The target is the acid stress chaperone HdeA from Gammaproteobacteria.

Target sequence: MKKLTLALFISGFALSAQASEYPAKCKELIDLTFEAAELQPEIKAQLGMTKEEMLKVSEDAWKTMSDADKQSALAGCKAAAEQQKQVVEALKAQKK

Starting antibody Fv, numbered sequentially along each chain: VH: EVQLVESGGGLVQPGKSLKLSCEASGFISYFSTDHWVRQAPGRGLESVAYIDLTGSIKKYADAVKGRFTVSRDNAKNLLFLQMNILKSEDTAMYYCARNQGRRGYWGQGTMVTVSS VL: DIQMTQSPSSLPASLGDRVTINCQASQDIGYFLNWYQQKPGKAPKLLIYYADKLADGVPSRFSGSGSGRDSSFTISSLESEDIGSYYCQQLRSLPGTFGPGTKLEIK

A model of the two together, with the target as the first chain:
């Protein structure tokens, strides 16, 4: 019983820390971008960093952003991830 | 081969407008951060505007806030700078620049001269 | 608003010299700093990104170091093609501000 209560309290603590944590949708956009790069060599050739590097730089930049910019970036990540998912699906369909 | 090419510069009178374009040939462009940077003759580099990879975040130098607007058209691989209410102190070479990690790309610039 | 300074503003040097250019920020910028070279009549070229990472196609004699408020750029052995102006740019507060530049010349 105390473990479950502690986990819920820690989850609430983690939610308050979410304002300082890089969003899952932005991580998803990065993942999808590198998935597209594996499917199309031209995309891969133009990326100037590894996924690990891009994630690190993006997480560092996120920590410096205002709350307003974080909200705008999150909205951008959501829209771009949806579009990138369609790009990845189209590239997979072209690979017969 | 990838490249950036600016256009739209010229000689204009104070108070007038210009729209600069930057064509990003050979890029898959929606995964980059883009910048407009200017350099007055004999002077150093000055940031003008920034636009993020999604176009959702736009930032401007104080000297141009309220007069300049940056935008991008990812389908056409274009970056724009709308310059309104031009002043003599806006006279400069205007570069577009694109950062992708260890790769930084710059155009050769387009000259804007604001003079009566 | 983050102000950037560079020192020296002008740097006469001899071929083979070790050259160091310093850049200071008015606030902590972490690693959000780039270094650029600009040759006369040309567009700038990225040399160093993220304070200490070498850009593609840049010779290994170039290096960057530092974080926070103090950063430096070093050419380990000056070559004739290194003549030009060098700028730091902070990218912590966008659209990013450049330092005033350092003009590197042969003595």
């Amino acid at each position: 019983m105390k473990k479950l209560t502690l986990a819920l309290f820690i989850s609430g603590f983690a939610l308050s820390a979410q304002a300082s944590e890089y969003p899952a949708k932005c991580k998803e956009l990065i993942d999808l971008t590198f998935e597209a790069a594996e499917l199309q060599p031209e995309i891969k050739a133009q990326l100037g960093m590894t996924k690990e590097e891009m994630l690190k730089v993006s997480e560092d930049a996120w920590k410096t952003m205002s709350d307003a910019d974080k909200q705008s970036a999150l909205a951008g990540c959501k829209a771009a991830a949806e579009q990138q998912k369609q790009v990845v699906e189209a590239l997979k369909a072209q690979k017969k | 081969e990838v490249q950036l090419v600016e256009s739209g510069g010229g000689l204009v009178q104070p108070g007038k407008s210009l729209k600069l374009s930057c064509e990003a040939s050979g890029f898959i462009s929606y995964f980059s951060t883009d910048h407009w940077v200017r350099q007055a003759p004999g002077r150093g580099l000055e940031s003008v505007a920034y636009i993020d990879l999604t176009g959702s975040i736009k930032k401007y130098a104080d000297a141009v806030k309220g007069r300049f607007t940056v935008s991008r058209d990812n389908a056409k691989n274009l970056l724009f700078l709308q310059m309104n209410i031009l002043k003599s102190e806006d006279t400069a070479m205007y570069y577009c620049a694109r950062n992708q990690g260890r790769r930084g790309y710059w155009g050769q610039g387009t000259m804007v001269t604001v003079s009566s | 608003d983050i102000q950037m300074t560079q020192s020296p503003s002008s740097l006469p040097a001899s071929l083979g010299d070790r050259v160091t250019i310093n850049c200071q920020a008015s606030q902590d910028i972490g690693y959000f700093l780039n270094w650029y070279q600009q040759k006369p009549g040309k567009a700038p070229k990225l040399l160093i990104y993220y304070a200490d990472k070498l850009a593609d196609g840049v010779p290994s004699r170039f290096s960057g170091s530092g974080s926070g408020r103090d950063s430096s750029f070093t050419i380990s052995s000056l070559e004739s093609e290194d003549i030009g102006s060098y700028y730091c740019q902070q990218l912590r507060s966008l659209p990013g501000t450049f330092g005033p530049g350092t003009k590197l010349e042969i003595k």

All structures here are computed, and the effect of each substitution is inferred from the predicted interface rather than measured.

## Step 1: VH 30, 53, 101 and 103

In VH, tyrosine 30 changes to serine, leucine 53 to tyrosine, glycine 101 to asparagine and arginine 103 to leucine. In the parent, Tyr30 rests on target Gln84, Arg103 hydrogen-bonds to the target Ala45 backbone, and the other two make only glancing contact.

The calculation strongly disfavors the variant. No reliable binding mode emerges, so the cause cannot be located.

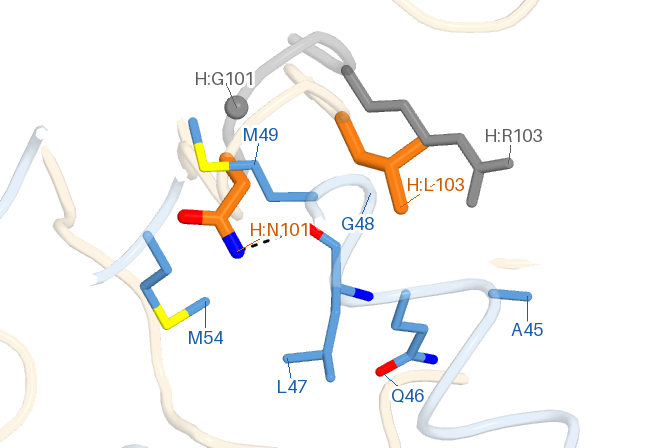
VH arginine 103 to leucine and glycine 101 to asparagine near target Ala45 to Met49, with old side chains gray, new ones orange and target residues blue. Dashes in these pictures mark polar contacts in a single prediction; some don't hold up in repeat predictions, and the text doesn't count them.

## Step 2: VH 52, 53, 100 and 103

In VH, aspartate 52 becomes asparagine, leucine 53 glutamine, glutamine 100 asparagine and arginine 103 lysine. Asp52 has no lasting contact, Leu53 grazes target Leu29, Gln100 grazes target Gln46 to Gly48, and Arg103 bonds to the target Ala45 backbone.

The predicted effect is positive, and this variant becomes the parent. Asn100 hydrogen-bonds to the backbone of target Gln46 and Gly48, Lys103 lies along the same stretch, and Asn52 and Gln53 make no stable contact. The shorter amide at 100 probably suits this exposed backbone, although no substitution is isolated here.

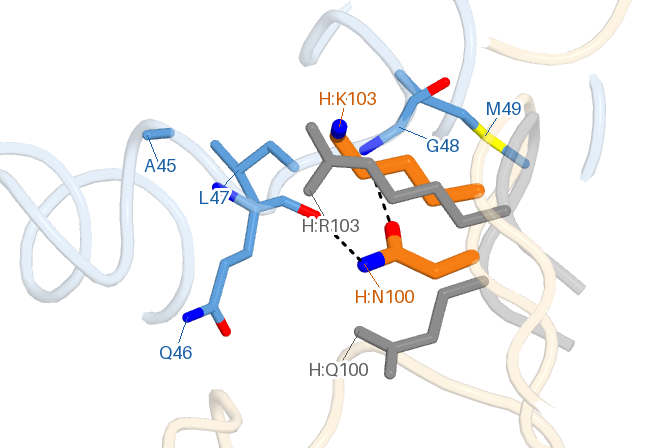
VH arginine 103 to lysine and glutamine 100 to asparagine beside target Ala45 to Met49.

## Step 3: VH 29

VH serine 29, in CDR-H1, changes to arginine. The serine only brushes target Thr33 and Gln84.

The substitution is expected to enhance affinity and is carried forward. Arg29 also reaches target Val87, but its contacts remain light and explain little. The benefit may be indirect, since VH Arg102 gains a hydrogen bond to the target Leu47 backbone.

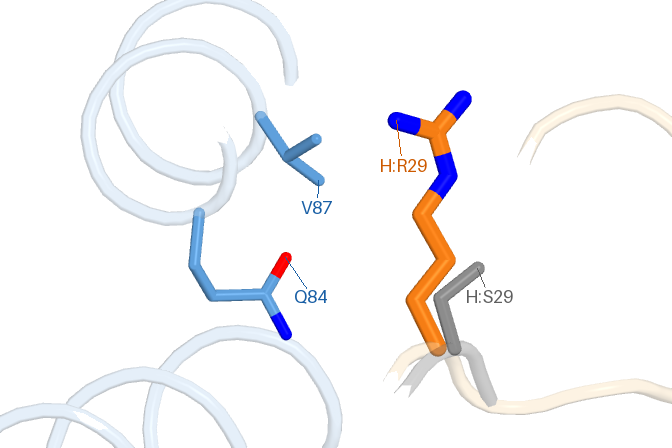
VH serine 29 to arginine near target Gln84 and Val87.

## Step 4: VH 28, 30, 100 and 103

In VH, isoleucine 28 becomes threonine, tyrosine 30 asparagine, asparagine 100 glycine and lysine 103 arginine. Ile28 contacts target Ile43 and Leu47, Tyr30 covers target Leu29, Ala80 and Gln84, and Asn100 and Lys103 hold target Gln46 to Gly48.

A much weaker binder is expected. Thr28 keeps Ile43 but not Leu47, Asn30 disengages, Gly100 makes no hydrogen bonds, and Arg103 returns to target Ala45. Losing nonpolar cover and backbone bonds together is the likely cause.

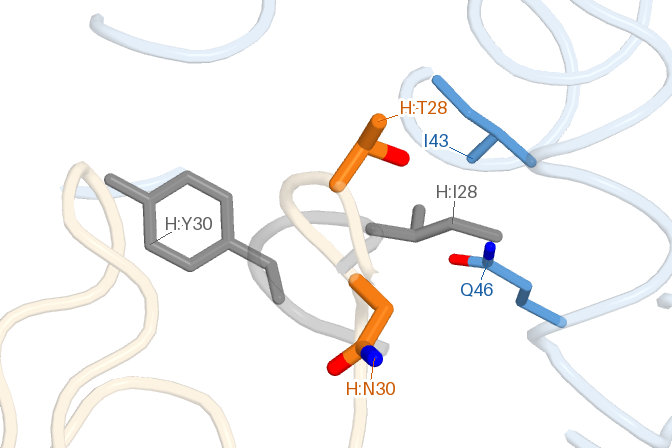
VH tyrosine 30 to asparagine and isoleucine 28 to threonine with target Ile43 and Gln46, the old binder laid onto the new pose.

## Step 5: VH 54 and 57

In CDR-H2, VH threonine 54 changes to glutamate and isoleucine 57 to asparagine. Thr54 sits against target Gly76, and Ile57 against target Asp69 and Ala73.

The predicted effect is strongly negative. Glu54 extends to target Ala80, while Asn57 barely reaches the helix. This glycine- and alanine-rich face offers a carboxylate no charged partner, and it probably favors the nonpolar packing that isoleucine supplied.

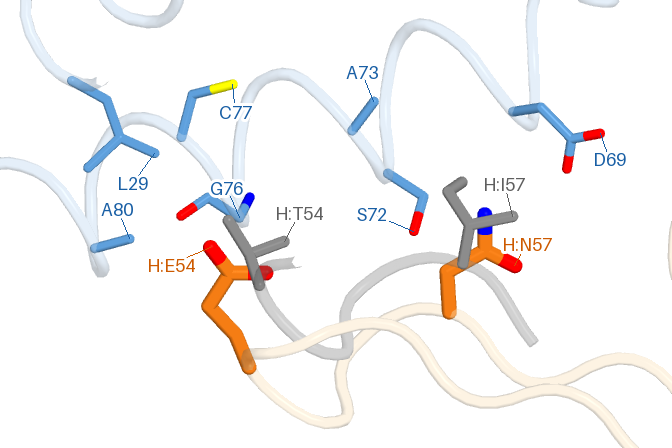
VH threonine 54 to glutamate and isoleucine 57 to asparagine along target Asp69, Ala73, Gly76 and Ala80.

## Step 6: VH 30 and VL 32

VH tyrosine 30 becomes phenylalanine and VL phenylalanine 32 becomes histidine. Tyr30 lies on target Leu29, Ala80 and Gln84, and Phe32 on target Asp60 and Ala61.

The calculation is essentially indifferent, and the parent stays. Phe30 retains the packing and adds target Gln83, whereas His32 loses contact. The ring at VH 30 seems to matter more than its hydroxyl, though the two substitutions could offset each other.

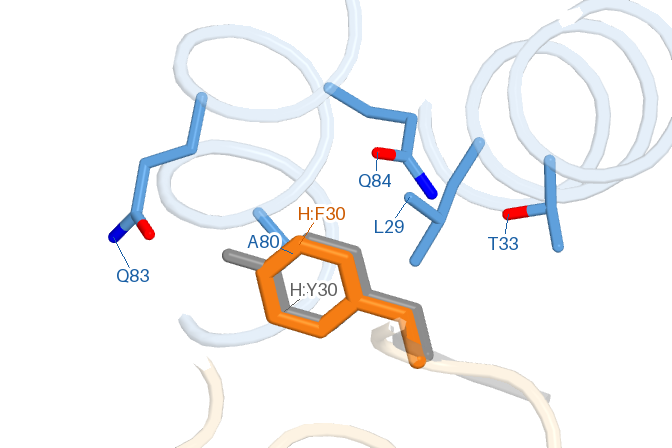
VH tyrosine 30 to phenylalanine among target Leu29, Ala80, Gln83 and Gln84.

## Step 7: VH 100

VH asparagine 100, in CDR-H3, changes to leucine. Its amide hydrogen-bonds to the backbone of target Gln46 and Gly48.

This is expected to reduce affinity. Leu100 bonds to Gly48 only through its main chain, and VH Arg102 loses its bond to target Leu47. Because leucine is similar in size to asparagine, the missing polar group is the probable cost.

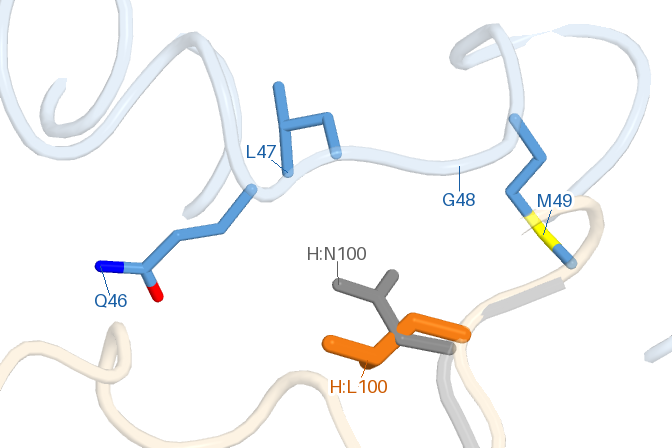
VH asparagine 100 to leucine beside target Gln46 to Met49.

## Step 8: VH 29, 99, 100 and 103

In VH, arginine 29 becomes serine, asparagine 99 leucine, asparagine 100 glutamine and lysine 103 phenylalanine. Arg29 touches the target lightly, Asn99 has no stable contact, and Asn100 and Lys103 engage target Gln46 to Gly48.

The combination is disfavored by the calculation. Ser29 and Leu99 make no lasting contact, Phe103 packs where lysine did, and Gln100 bonds to Gln46 but not Gly48. Undoing step 3 and losing that bond may both contribute.

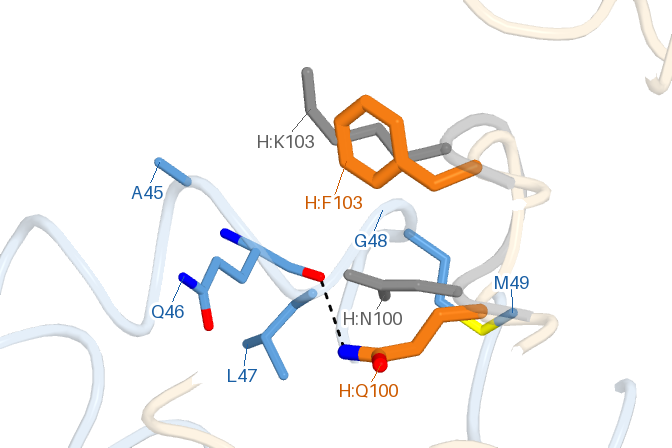
VH lysine 103 to phenylalanine and asparagine 100 to glutamine beside target Ala45 to Met49.

## Step 9: VH 30 and 102

VH tyrosine 30 changes to lysine and arginine 102 to leucine. Tyr30 covers target Leu29, Ala80 and Gln84, while Arg102 hydrogen-bonds to the backbone of target Leu47 and Gly48.

Affinity is expected to fall sharply. The binder shifts, Lys30 disengages, and Leu102 rests on target Gly48 and Met49 without hydrogen bonds. VH Phe31 also leaves target Phe34 and Leu47, suggesting that the disruption spreads to the hydrophobic contacts.

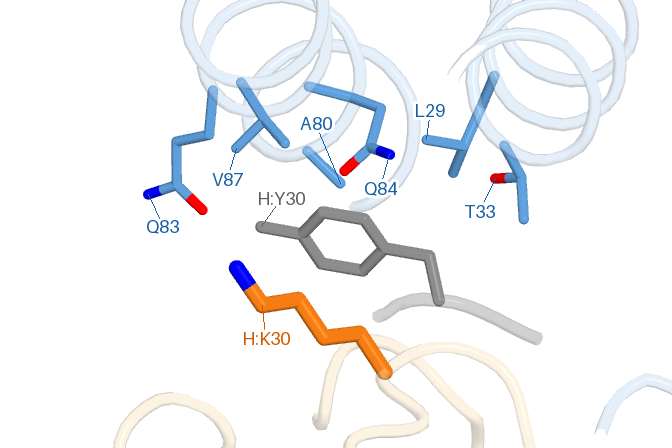
VH tyrosine 30 to lysine near target Leu29, Thr33, Ala80 and Gln84.

## Step 10: VH 29 and 103

VH arginine 29 becomes valine and lysine 103 becomes asparagine. Arg29 brushes target Thr33, Gln84 and Val87, and Lys103 runs along target Gln46 to Gly48.

The calculation strongly disfavors the pair. Val29 no longer reaches Val87, Asn103 only skims the target, and VH Asn100 and Arg102 each lose bonding to its backbone, despite a new salt bridge from Arg102 to target Glu53. Asparagine may be too short at 103 to support its neighbors.

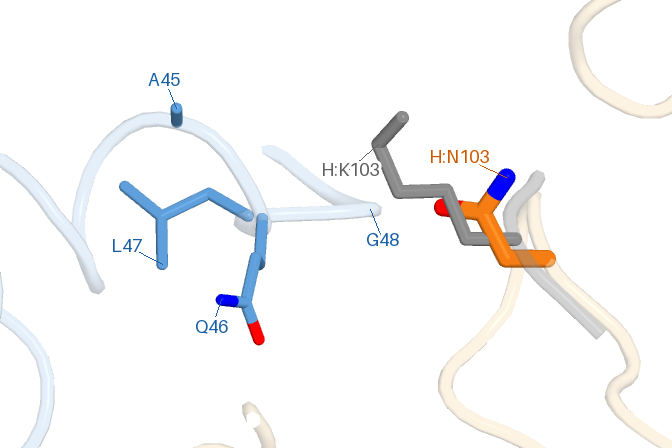
VH lysine 103 to asparagine beside target Ala45 to Gly48.

## Step 11: VH 54, 57 and 101, VL 49

VH threonine 54 and isoleucine 57 both change to leucine, VH glycine 101 to asparagine, and VL tyrosine 49 to phenylalanine. Thr54 and Ile57 contact target Gly76, Asp69 and Ala73. Gly101 and Tyr49 graze the target near Gly48.

The predicted effect is strongly negative, with no dependable placement of the binder. As in step 1, Gly101 is replaced, so CDR-H3 may need its small size or flexibility.

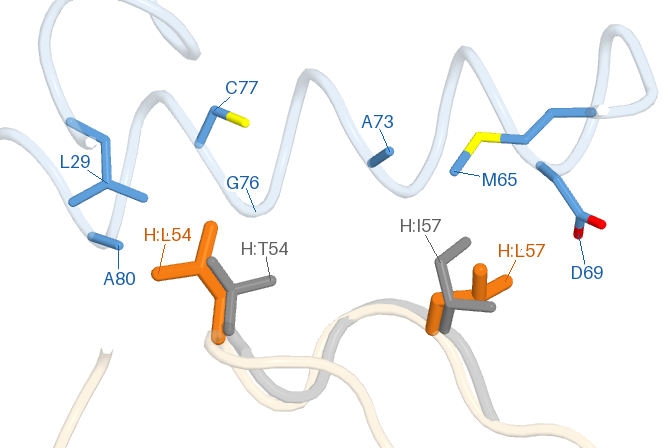
VH threonine 54 to leucine and isoleucine 57 to leucine near target Asp69, Ala73 and Gly76, the variant laid onto the earlier pose.

## Step 12: VH 54, 57, 100 and 103

In VH, threonine 54 becomes leucine, isoleucine 57 phenylalanine, asparagine 100 histidine and lysine 103 glutamine. The first two lie on the helix bearing target Ala73 and Gly76, and the others on target Gln46 to Gly48.

The variant is expected to be a far weaker binder. In a shifted pose, Leu54 meets target Leu29, Ile30, Thr33 and Met54, and Phe57 adds target Met65, but His100 and Gln103 largely let go. The extra hydrophobic contact apparently cannot replace the CDR-H3 grip.

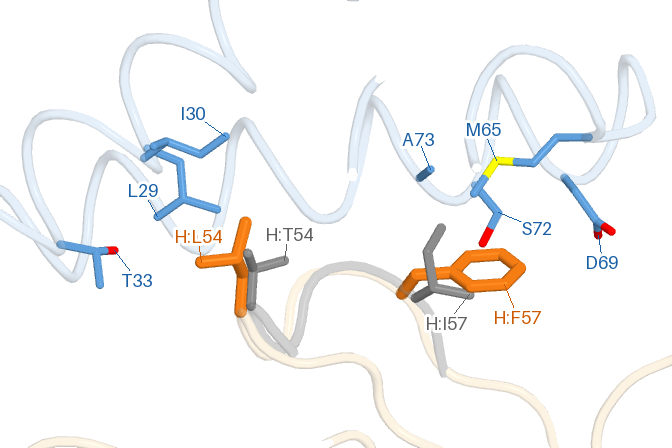
VH threonine 54 to leucine and isoleucine 57 to phenylalanine near target Leu29, Ile30, Met65 and Ala73, the old binder laid onto the new pose.

## Step 13: VH 30 and 102

VH tyrosine 30 changes to glutamine and arginine 102 to leucine. Tyr30 spans target Leu29, Ala80 and Gln84, and Arg102 bonds to the target Leu47 and Gly48 backbone.

A large reduction in affinity is expected. Gln30 packs only against target Thr33, and Leu102 only against target Met49. As in step 9, the loss of the ring and of the arginine's hydrogen bonds could each be responsible.

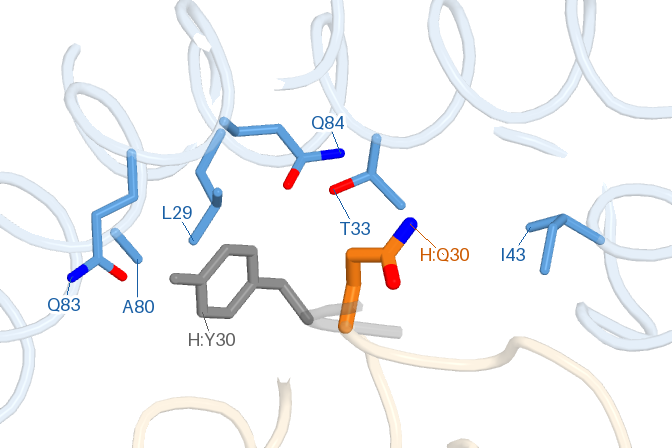
VH tyrosine 30 to glutamine near target Leu29, Thr33, Ala80 and Gln84.

## Step 14: VH 29, 100, 102 and 103

In VH, arginine 29 becomes phenylalanine, asparagine 100 glutamine, arginine 102 leucine and lysine 103 phenylalanine. Arg29 lies near target Gln84, and the others grip target Gln46 to Gly48.

This set is heavily disfavored by the calculation. The binder docks differently, with Leu102 on target Gln83, Gln100 grazing target Leu29 and Ala80, and neither phenylalanine engaged. CDR-H3 has probably lost the polar groups that locate it.

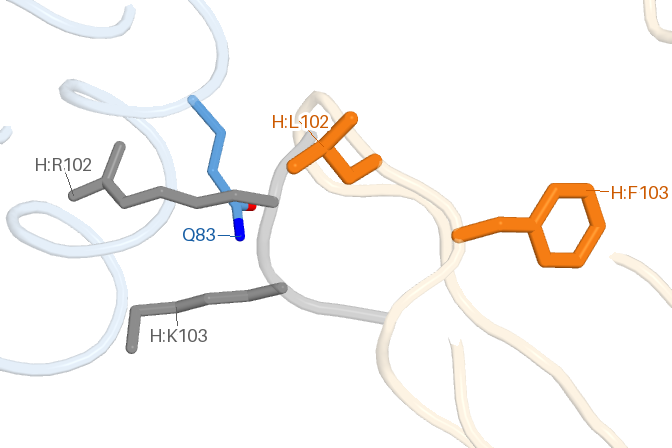
VH arginine 102 to leucine and lysine 103 to phenylalanine with target Gln83, the old binder laid onto the new pose.

## Step 15: VL 50 and 55

In CDR-L2, VL tyrosine 50 changes to valine and alanine 55 to glycine. Tyr50 rests on target Val57 and hydrogen-bonds to target Asp60, while Ala55 has no stable contact.

The variant is expected to be a stronger binder and becomes the parent. Val50 only brushes Val57 and Gly55 stays clear, but VL Tyr31 now packs against Asp60 and hydrogen-bonds to it. The smaller residue at 50 may make room for Tyr31, though a contribution from Gly55 cannot be excluded.

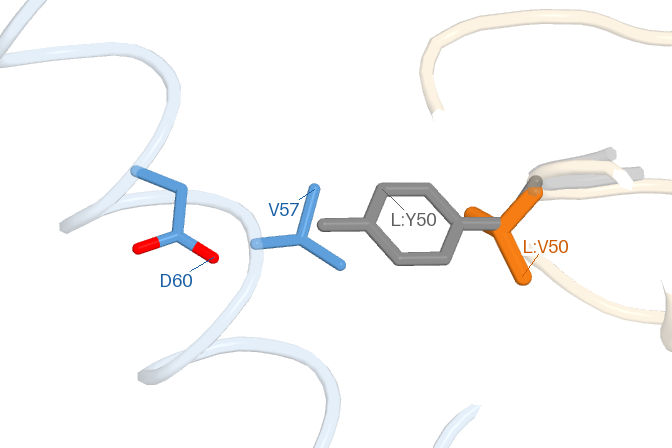
VL tyrosine 50 to valine near target Val57 and Asp60.

## Step 16: VH 100 and VL 31

VH asparagine 100 becomes serine and VL tyrosine 31 becomes lysine. Asn100 bonds to the target Gln46 and Gly48 backbone, and Tyr31 to target Asp60.

The predicted effect is negative. Ser100 keeps Gly48 but not Gln46, and Lys31 forms no salt bridge with Asp60 despite its charge. Either lost interaction could account for the decline.

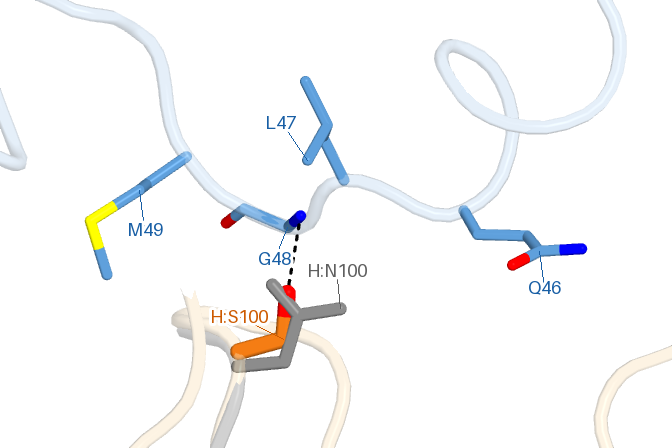
VH asparagine 100 to serine beside target Gln46 to Met49.

## Step 17: VH 54, 101 and 102, VL 32

VH threonine 54 changes to isoleucine, glycine 101 to arginine and arginine 102 to lysine, with VL phenylalanine 32 to tryptophan. Thr54 contacts target Gly76 and Ala80, Gly101 and Arg102 adjoin target Gly48, and Phe32 covers target Asp60 and Ala61.

The calculation strongly disfavors the variant and finds no trustworthy pose. Crowding at VH 101 is again plausible but unproven.

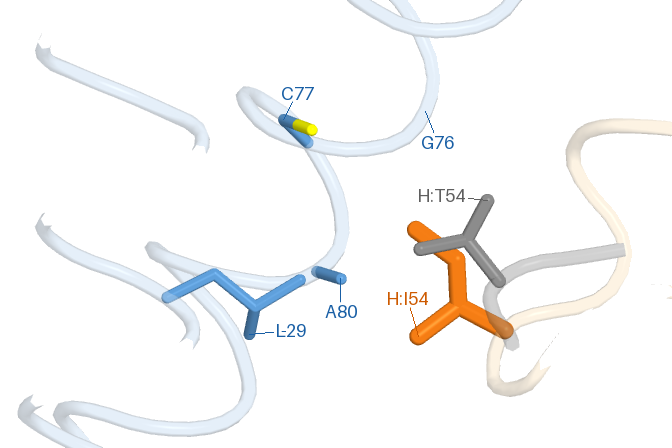
VH threonine 54 to isoleucine near target Gly76, Cys77 and Ala80, the variant laid onto the earlier pose.

## Step 18: VH 30

VH tyrosine 30 becomes asparagine. The tyrosine packs against target Leu29, Ala80 and Gln84 and hydrogen-bonds to target Gln83.

The substitution is expected to reduce affinity. Asn30 makes no lasting contact, and no notable changes appear elsewhere. A small polar side chain seems unable to span this patch as a ring does.

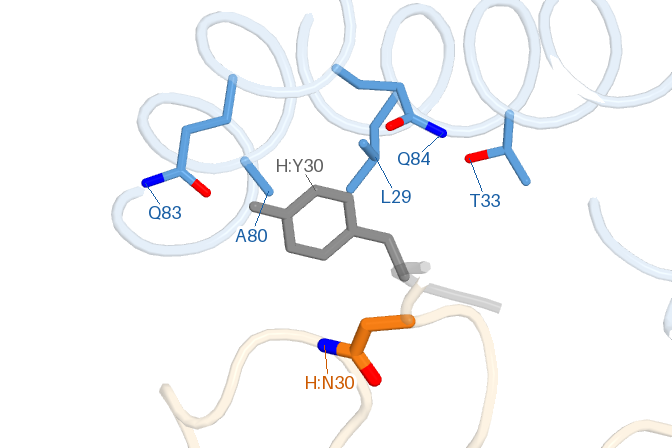
VH tyrosine 30 to asparagine near target Leu29, Ala80, Gln83 and Gln84.

## What the predictions favor

The best design comes from step 15 and is predicted to be a much stronger binder than the start, with a confidently modelled interface. It carries VH Arg29, Asn52, Gln53, Asn100 and Lys103, and VL Val50 and Gly55.

Final sequence: VH: EVQLVESGGGLVQPGKSLKLSCEASGFIRYFSTDHWVRQAPGRGLESVAYINQTGSIKKYADAVKGRFTVSRDNAKNLLFLQMNILKSEDTAMYYCARNNGRKGYWGQGTMVTVSS VL: DIQMTQSPSSLPASLGDRVTINCQASQDIGYFLNWYQQKPGKAPKLLIYVADKLGDGVPSRFSGSGSGRDSSFTISSLESEDIGSYYCQQLRSLPGTFGPGTKLEIK

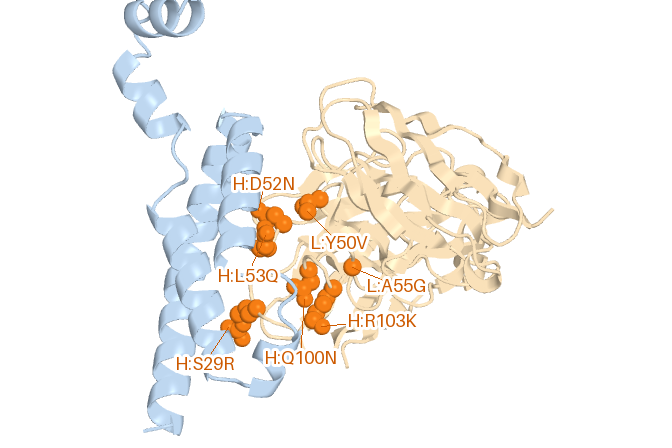
The final complex, with the target pale blue, the binder pale orange and side chains that differ from the start as orange spheres.

The predictions favor polar CDR-H3 side chains against the backbone of target Gln46 to Gly48: asparagine at VH 100, arginine at 102 and a long residue such as lysine at 103. CDR-H1 supplies hydrophobic cover, with VH Ile28 on target Ile43 and Leu47, an aromatic ring at VH 30 over target Leu29, Ala80 and Gln84, and VH Phe31 against target Phe34, Leu47, Met49 and Met54. Arginine is preferred to serine at VH 29.

In CDR-H2, compact VH Thr54 and Ile57 suit the helix bearing target Ala73 and Gly76, while VH Lys59 pairs with target Asp69. In VL, the favored arrangement has Tyr31 bonding to target Asp60, Tyr49 bonding to target Glu53, and a smaller residue at 50.

The clearest things to avoid are a nonpolar side chain at VH 100 and a small polar one at VH 30. Replacing VH Gly101, Arg102, Thr54 or Ile57 also accompanies large predicted losses, although only in combination with other substitutions.